Designing a minibinder against a phage gp6-like head-tail connector protein

The target is a phage gp6-like head-tail connector protein.

Target sequence: MYESKAIVSIVDADYLRRYLRIDDDSEDAFLEELGRAATENLEHRLKRHVIARNSSDSEAVCTDKESVPAALRVWVGASVAFAYTNRESDSEKSFTSTPYFERLIDPWRAYK

Starting minibinder sequence: HPPPPFISADQALSIFEELEELEDDPEFIEMFDGNPEKARRFIRNVMKQFMEDYREEVERQAQ

Folding the sequences together gives this model.
């Protein structure tokens, strides 16, 4: 039975380590925090959950992590990679406002 | 309703072409403190991971 009261990240530390070329797991908790934040940002932009929170969440994109569309996973992974790479910057810039990465998620937006 | 299908090859090609243009975009490079090599590495890593994910998805669906 799946129970979630918070944002369900669509990426995990193993996936993010591949993106970042990280060889050990010493930062896994930080990477997972970034993954949750990026997934929350994605869900805000889509106006729907990616992974359904429960059986009543009929507007979600999918029902489990294995069913997440690759484009959404890449978007979240790129967002985490950007934040991790630029964690020492004084800038509050975000790649998520570039038109190129918006195209990856457009097909899954809920239009209201 | 069901999740949308994986993106088409035409959509993927368009995204890759725009990613190649993005790595030379001054506004994008400024997000990496004006370091064009850092911006290029980021874009290349995104493209590489997308291709790996696409390959894995195709293999998963082929079963």
């Amino acid at each position: 039975m799946y129970e979630s009261k918070a944002i369900v990240s669509i990426v995990d530390a193993d996936y993010l380590r591949r993106y970042l070329r990280i060889d050990d797991d010493s930062e896994d908790a930080f990477l997972e925090e970034l993954g949750r934040a990026a997934t929350e940002n994605l869900e805000h932009r889509l106006k729907r959950h990616v992974i359904a929170r429960n059986s009543s969440d009929s507007e979600a994109v999918c029902t489990d992590k294995e069913s997440v569309p690759a484009a959404l996973r890449v978007w979240v992974g790129a967002s985490v990679a950007f934040a991790y790479t630029n964690r020492e910057s004084d800038s509050e810039k975000s790649f998520t406002s570039t038109p190129y990465f918006e195209r990856l998620i457009d097909p899954w937006r809920a239009y209201k | 309703h069901p999740p949308p299908p994986f993106i088409s090859a035409d959509q993927a090609l368009s995204i890759f072409e725009e990613l190649e243009e993005l790595e030379d975009d001054p506004e994008f490079i400024e997000m990496f403190d004006g370091n064009p090599e850092k911006a290029r590495r980021f874009i290349r890593n995104v493209m590489k991971q997308f291709m790996e994910d696409y390959r894995e998805e195709v293999e998963r669906q082929a079963q």

All structures and binding effects described here are computed predictions, and none has been measured in an experiment.

The first variant makes the substitution E30Q in the binder's second helix, and predicted affinity is about the same. E30 forms a salt bridge and a backbone hydrogen bond with target K93, whereas the neutral glutamine only grazes that lysine. The charge pair apparently contributes little, and the starting sequence remains the working design.

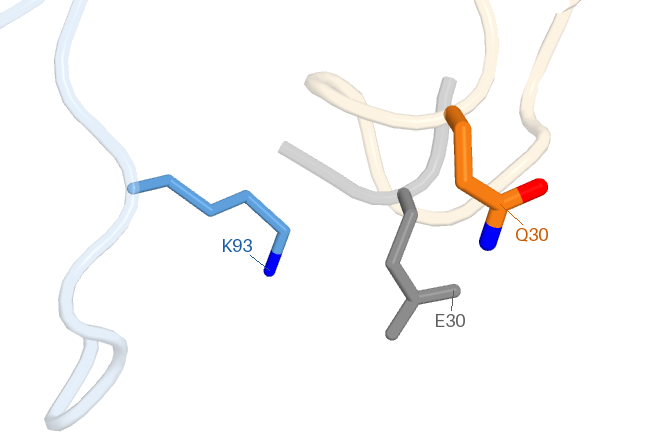
Binder substitution E30Q beside target K93, with the old side chain in gray, the new one in orange and the target in blue. Each close-up shows one of several predicted models, with close polar atoms joined by dashes; the text follows the consensus of the predictions, so the two can differ.

L22F and F50H together are predicted to be harmful. In the working design, L22 of the first helix lies against target Y100 and F101, and F50 of the third covers target V74. One change adds bulk and the other adds polarity at a hydrophobic contact. Either could be responsible, and the variant cannot be placed on the target reliably enough to say more. Neither is kept.

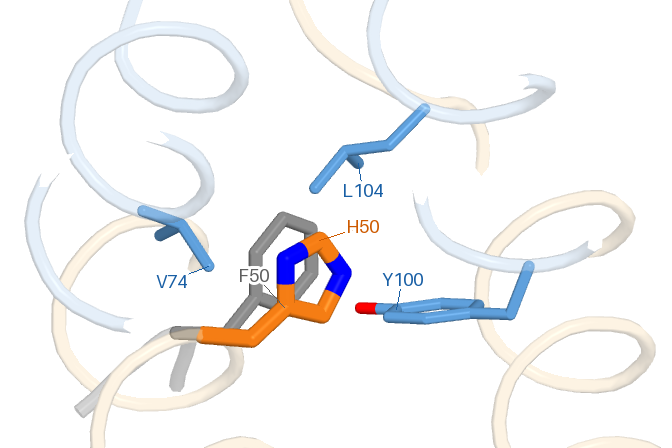
Binder substitution F50H with target V74, Y100 and L104.

With E18Q and F42Y, predicted affinity is lower, and the pair is discarded. Binder E18 rests against target Y100 and forms a salt bridge with R103, while binder F42 sits among target A78, A81 and F82. Glutamine gives up the charge, and tyrosine brings a hydroxyl to a nonpolar patch. Both are plausible costs, but the variant's pose is uncertain.

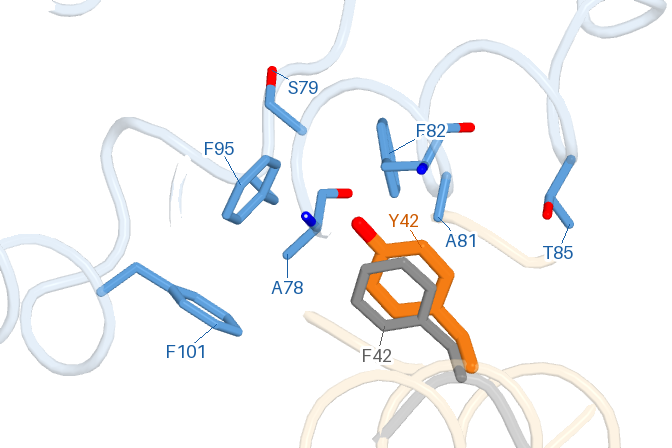
Binder substitution F42Y, with the variant overlaid on the earlier design's pose, among target A78, S79, A81, F82, T85, F95 and F101.

Combining F32Y with K48R is predicted to be harmful, so the working design stands. Binder F32 meets target F82, a contact that may not welcome a hydroxyl. Binder K48 lies near the positive target R21, and arginine preserves that like-charge pairing. Without a dependable model of the complex, the cause stays unresolved.

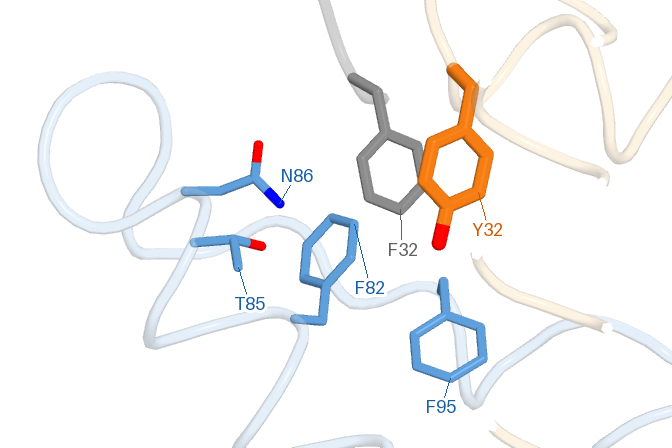
Binder substitution F32Y with target F82, T85, N86 and F95.

M31F leaves predicted affinity essentially unchanged and is not adopted. The flexible methionine in the second helix reaches target F82, K93, S94 and F95, while the rigid ring retains only F82 and K93. This position seems to accept either hydrophobic shape.

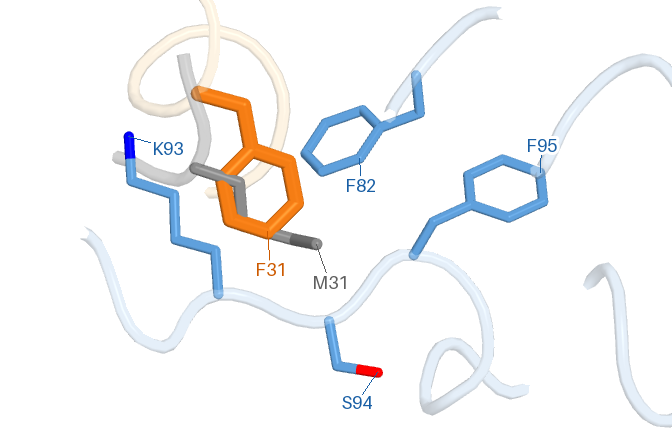
Binder substitution M31F with target F82, K93, S94 and F95.

The substitution K48Q is predicted to be harmless, though it brings no gain and is not kept. Removing the positive charge near target R21 should relieve repulsion, but a long, mobile lysine may suffer little from it in the first place. The variant's pose is too uncertain to test that reading.

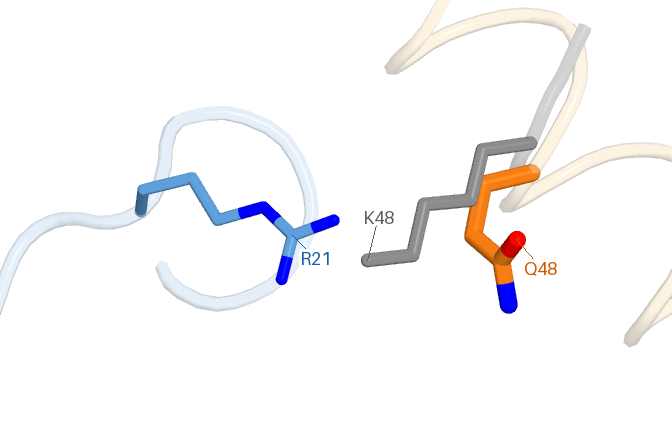
Binder substitution K48Q near target R21.

When P5R and F6L are made in the binder's N-terminal loop, predicted affinity is higher. P5 only brushes target W108, and the arginine lightly touches S67 and P69 as well. Position 6 has no persistent target contact with either side chain. Elsewhere, binder E57 comes against target P69, and binder K48 is no longer close to target R21. Replacing a proline may free the loop to settle differently, but these light contacts explain little, and neither substitution can be credited alone. This variant becomes the working design.

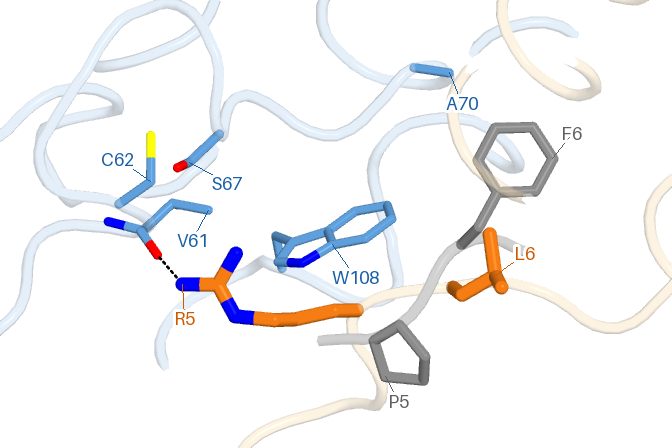
Binder substitutions P5R and F6L with target V61, C62, S67, A70 and W108.

A9E, in the first helix, makes no appreciable difference to predicted affinity. Neither side chain holds a contact with the target, which probably explains the tolerance. Binder F42 gains target F101 and binder K48 returns to the vicinity of target R21, without net effect. Alanine is retained.

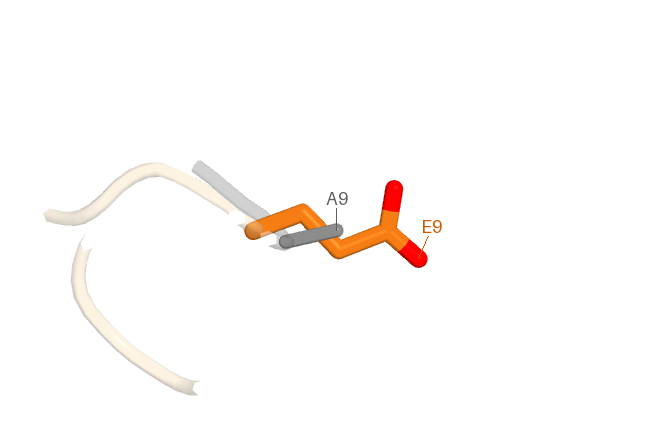
Binder substitution A9E, with no target residue close enough to be drawn.

Predicted affinity is much higher with V46H, in the third helix. The valine simply leans on target Y19. Histidine hydrogen-bonds to both Y19 and Y100 of the target and lies against V74, Y100 and F101. Its ring offers a flat packing surface along with nitrogens that can pair with tyrosine hydroxyls, a combination that probably suits this aromatic but partly polar site.

The surrounding interface also shifts. Binder F32 and K38 reach target T85 and binder D33 hydrogen-bonds to target S89, while I15, E18 and L22 in the binder's first helix lose some packing. H46 is carried into the working design.

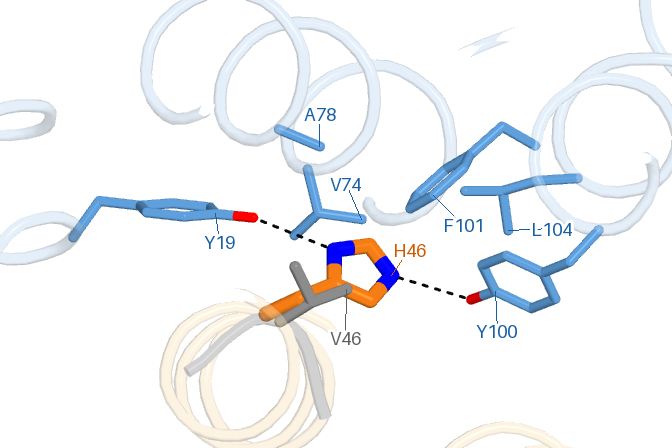
Binder substitution V46H among target Y19, V74, A78, Y100, F101 and L104.

Q49M is predicted to be very harmful and is rejected. Binder Q49, about one helical turn from H46, lies against target Y15, Y19 and V74. Methionine keeps the tyrosines but exchanges V74 for R18. Binder E57 also loses target A70, and a salt bridge gained between binder D53 and target R73 does not compensate. A polar amide may suit the tyrosine-lined surface better, although the contacts do not fully explain so large a loss.

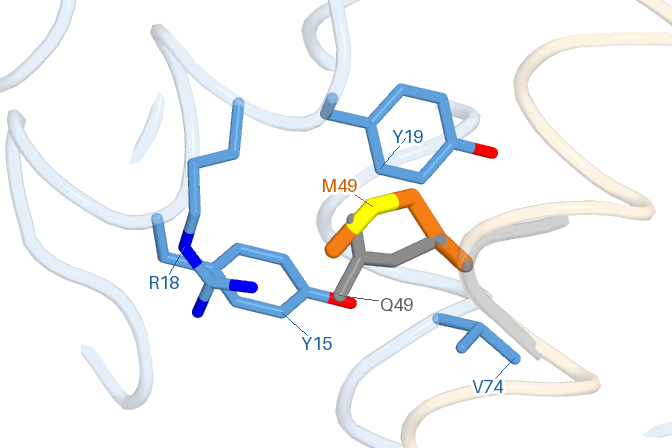
Binder substitution Q49M with target Y15, R18, Y19 and V74.

For I7L, predicted affinity is about level with the working design. At this stage neither isomer in the N-terminal loop stays in contact with the target, so moving the branch point has little to act on. Isoleucine stays.

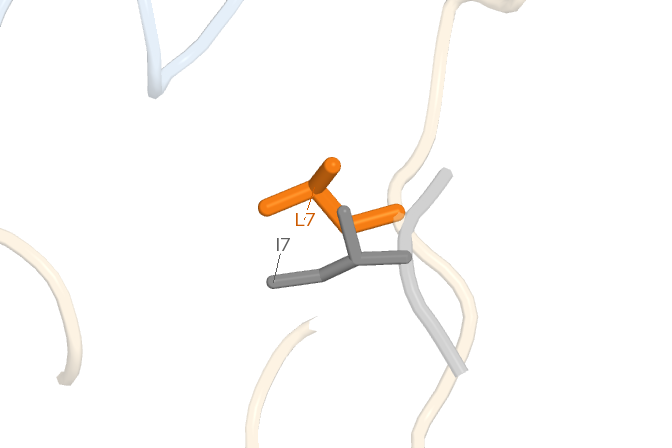
Binder substitution I7L, with no target residue within drawing range.

The substitution L19A, in the first helix, is predicted to be helpful. Both leucine and alanine touch target Y100, and the contact changes occur elsewhere. Binder H1 gains a hydrogen bond to the backbone of target A60, and binder P4 settles against target V61 and C62. In exchange, binder N45, H46 and F50 lose contact with target Y19, F101 and L104, respectively. A smaller side chain may let the binder seat itself so that its N-terminal loop can reach this target loop. A19 joins the working design.

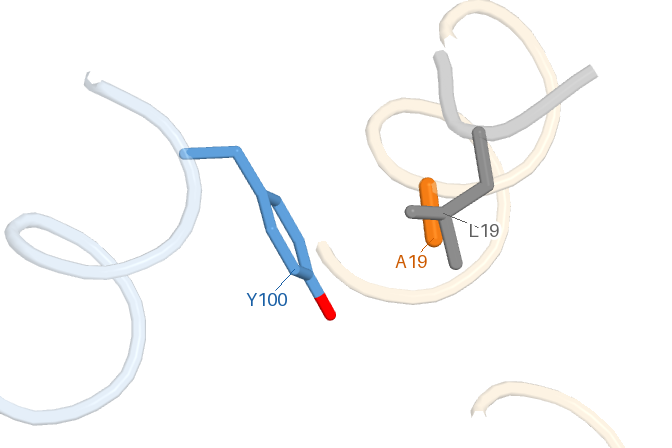
Binder substitution L19A beside target Y100.

H1K with R5H gives lower predicted affinity, and both are dropped. In the working design, H1 nestles against target S58, C62 and T63 while hydrogen-bonding to the A60 backbone. Lysine trades all of this for a salt bridge with target E59. Binder R5, which now lies along target P107 and W108 and makes a backbone hydrogen bond with W108, becomes a histidine that scarcely reaches it. Binder P4 and E57 lose contacts too. The new charge pair seems a poor return for a loosened loop, though the two substitutions cannot be separated.

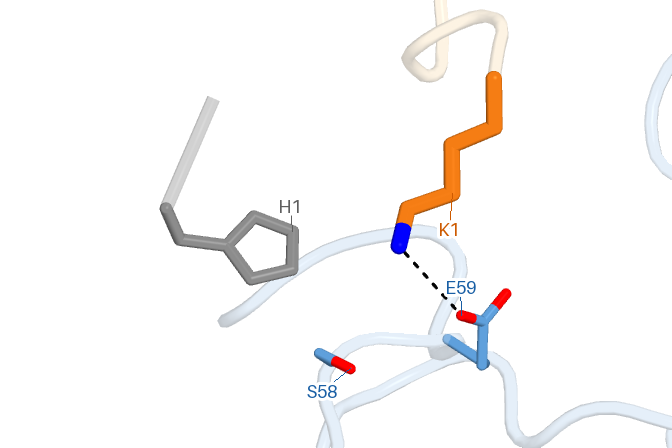
Binder substitution H1K, with the old binder overlaid on the new pose, near target S58 and E59.

F50Y is predicted to be harmless, with no clear benefit. Tyrosine preserves the ring's contacts with target A70, A71 and V74 and adds L104, while binder I15 loses target L104 and binder K38 loses target T85. The site appears to tolerate a hydroxyl when the six-membered ring remains. The working design keeps phenylalanine.

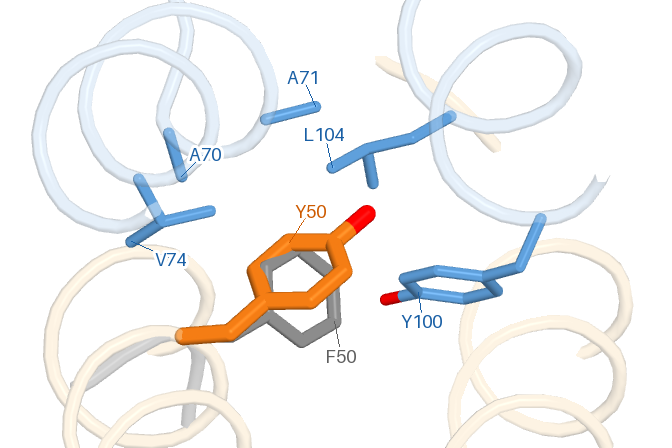
Binder substitution F50Y with target A70, A71, V74, Y100 and L104.

A variant carrying K38L and Y54H, both in the third helix, has much lower predicted affinity and is set aside. Locally little changes: position 38 still meets target T85, and position 54 still skims target A70. Some packing is gained along the helix, but binder H1 loses target T63 and its hydrogen bond to A60, and binder P4 loses target V61. A weaker N-terminal hold may be the cost, though the contacts do not show which substitution causes it.

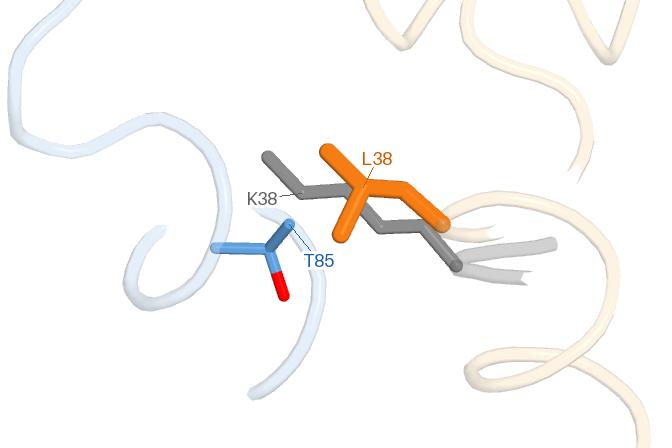
Binder substitution K38L beside target T85.

A19V is predicted to be strongly harmful, so alanine remains. Valine still touches target Y100, but the interface partly reverts to its arrangement with leucine. Binder N45 and F50 regain target Y19 and L104, while binder P4 leaves target V61 and C62, and binder I7 leaves target W108. Since both larger residues fare worse than alanine, the position appears to need a small side chain. Valine's poor helix propensity may add to the penalty.

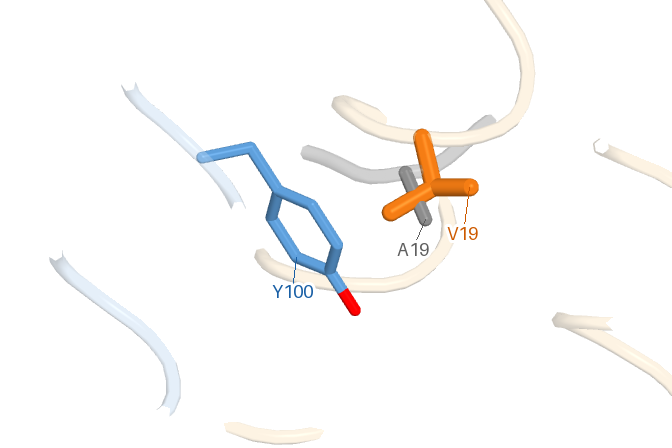
Binder substitution A19V beside target Y100.

With H1I, predicted affinity is far lower, and the substitution is not taken forward. Isoleucine keeps contact with target C62 and T63 but loses S58 and the hydrogen bond to the A60 backbone. Binder K38 also parts from target T85. Lysine lacked the same hydrogen bond, which suggests that histidine's compact polar ring fits this loop in a way that hydrophobic bulk or positive charge does not.

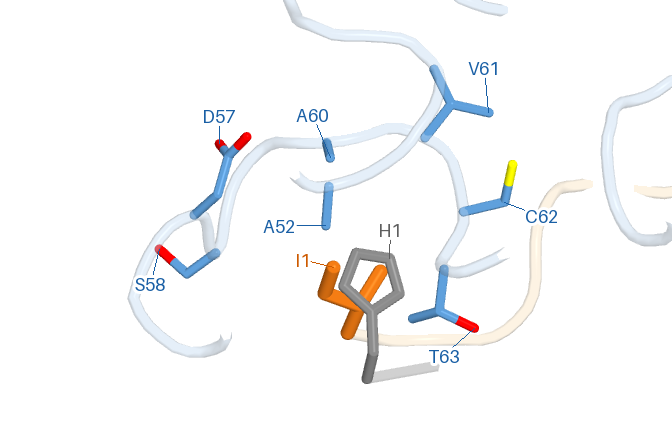
Binder substitution H1I with target A52, D57, S58, A60, V61, C62 and T63.

Together, F42L and F50L are predicted to be very harmful. F42 spans target A78, A81, F82 and F101, of which leucine reaches only A81 and F82. At position 50, leucine holds target V74 but gives up A70 and A71. Binder H1 and P4 also lose part of their hold on the target loop, despite scattered gains in packing. The smaller side chains probably leave these shallow hydrophobic patches underfilled, although their separate costs are unknown. Both phenylalanines stay.

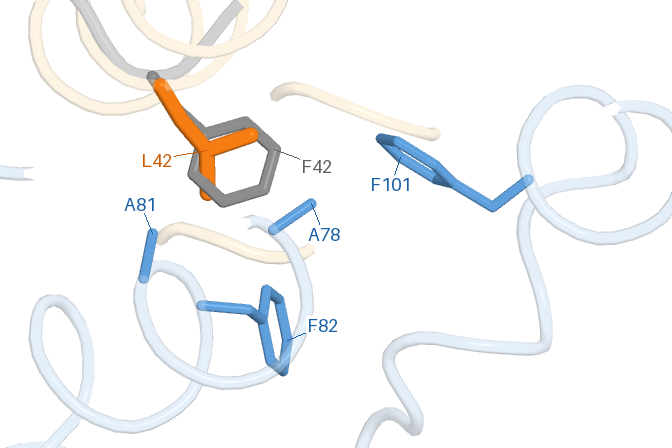
Binder substitution F42L with target A78, A81, F82 and F101.

E57I lowers predicted affinity sharply and is not kept. Near the end of the third helix, the glutamate rests on target P69 and hydrogen-bonds to the backbone of A70. Isoleucine touches A70 but has no side-chain atom able to accept that bond. Binder H1 also loses target T63, and binder P4 loses target V61 and C62. The glutamate may therefore both satisfy a backbone group and help hold the binder in position.

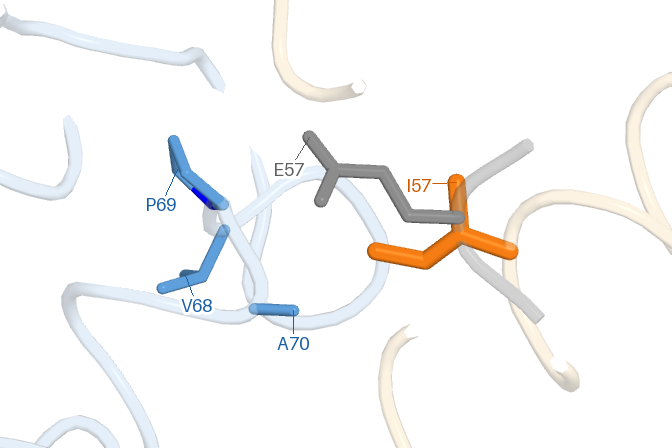
Binder substitution E57I with target V68, P69 and A70.

The best design overall carries P5R, F6L, L19A and V46H. Its predicted affinity is much higher than that of the starting sequence, and its interface is modelled with confidence.

Final minibinder sequence: HPPPRLISADQALSIFEEAEELEDDPEFIEMFDGNPEKARRFIRNHMKQFMEDYREEVERQAQ

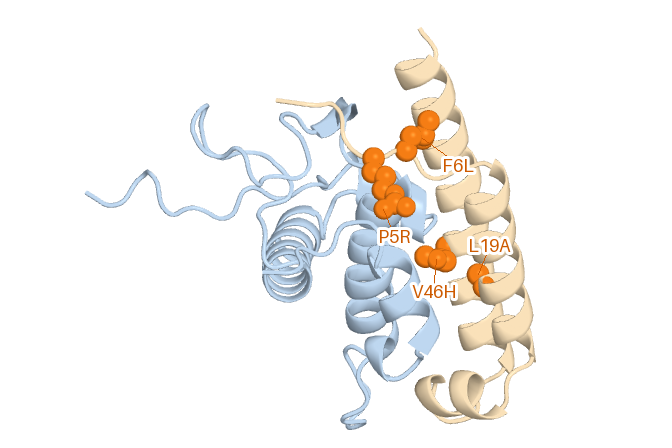
The final complex, with the target in pale blue, the binder in pale orange and side chains that differ from the start as orange spheres.

Against this target, the predictions favor a binder whose third helix combines aromatic packing with well-placed polar groups. Histidine at binder position 46 bridges target Y19 and Y100, and glutamine is preferred to methionine at 49, beside target Y15 and Y19. Large rings appear to suit position 42, against target A78, A81 and F82, and position 50, against A70, A71 and V74, where phenylalanine and tyrosine do about equally well. Glutamate at 57 engages the target A70 backbone. Binder D53 and E18 pair with target R73 and R103 in the model, though neither is tested alone.

The predictions also favor alanine at binder position 19 and an N-terminal loop that lies against the target, with H1 at the A60 backbone, P4 on V61 and C62, and R5 along P107 and W108. Binder positions 7, 9, 30, 31 and 48 tolerate the single substitutions tried. The changes to avoid are added bulk at 19, shrinking both rings at 42 and 50, and hydrophobic replacements for the polar residues at 1, 49 and 57.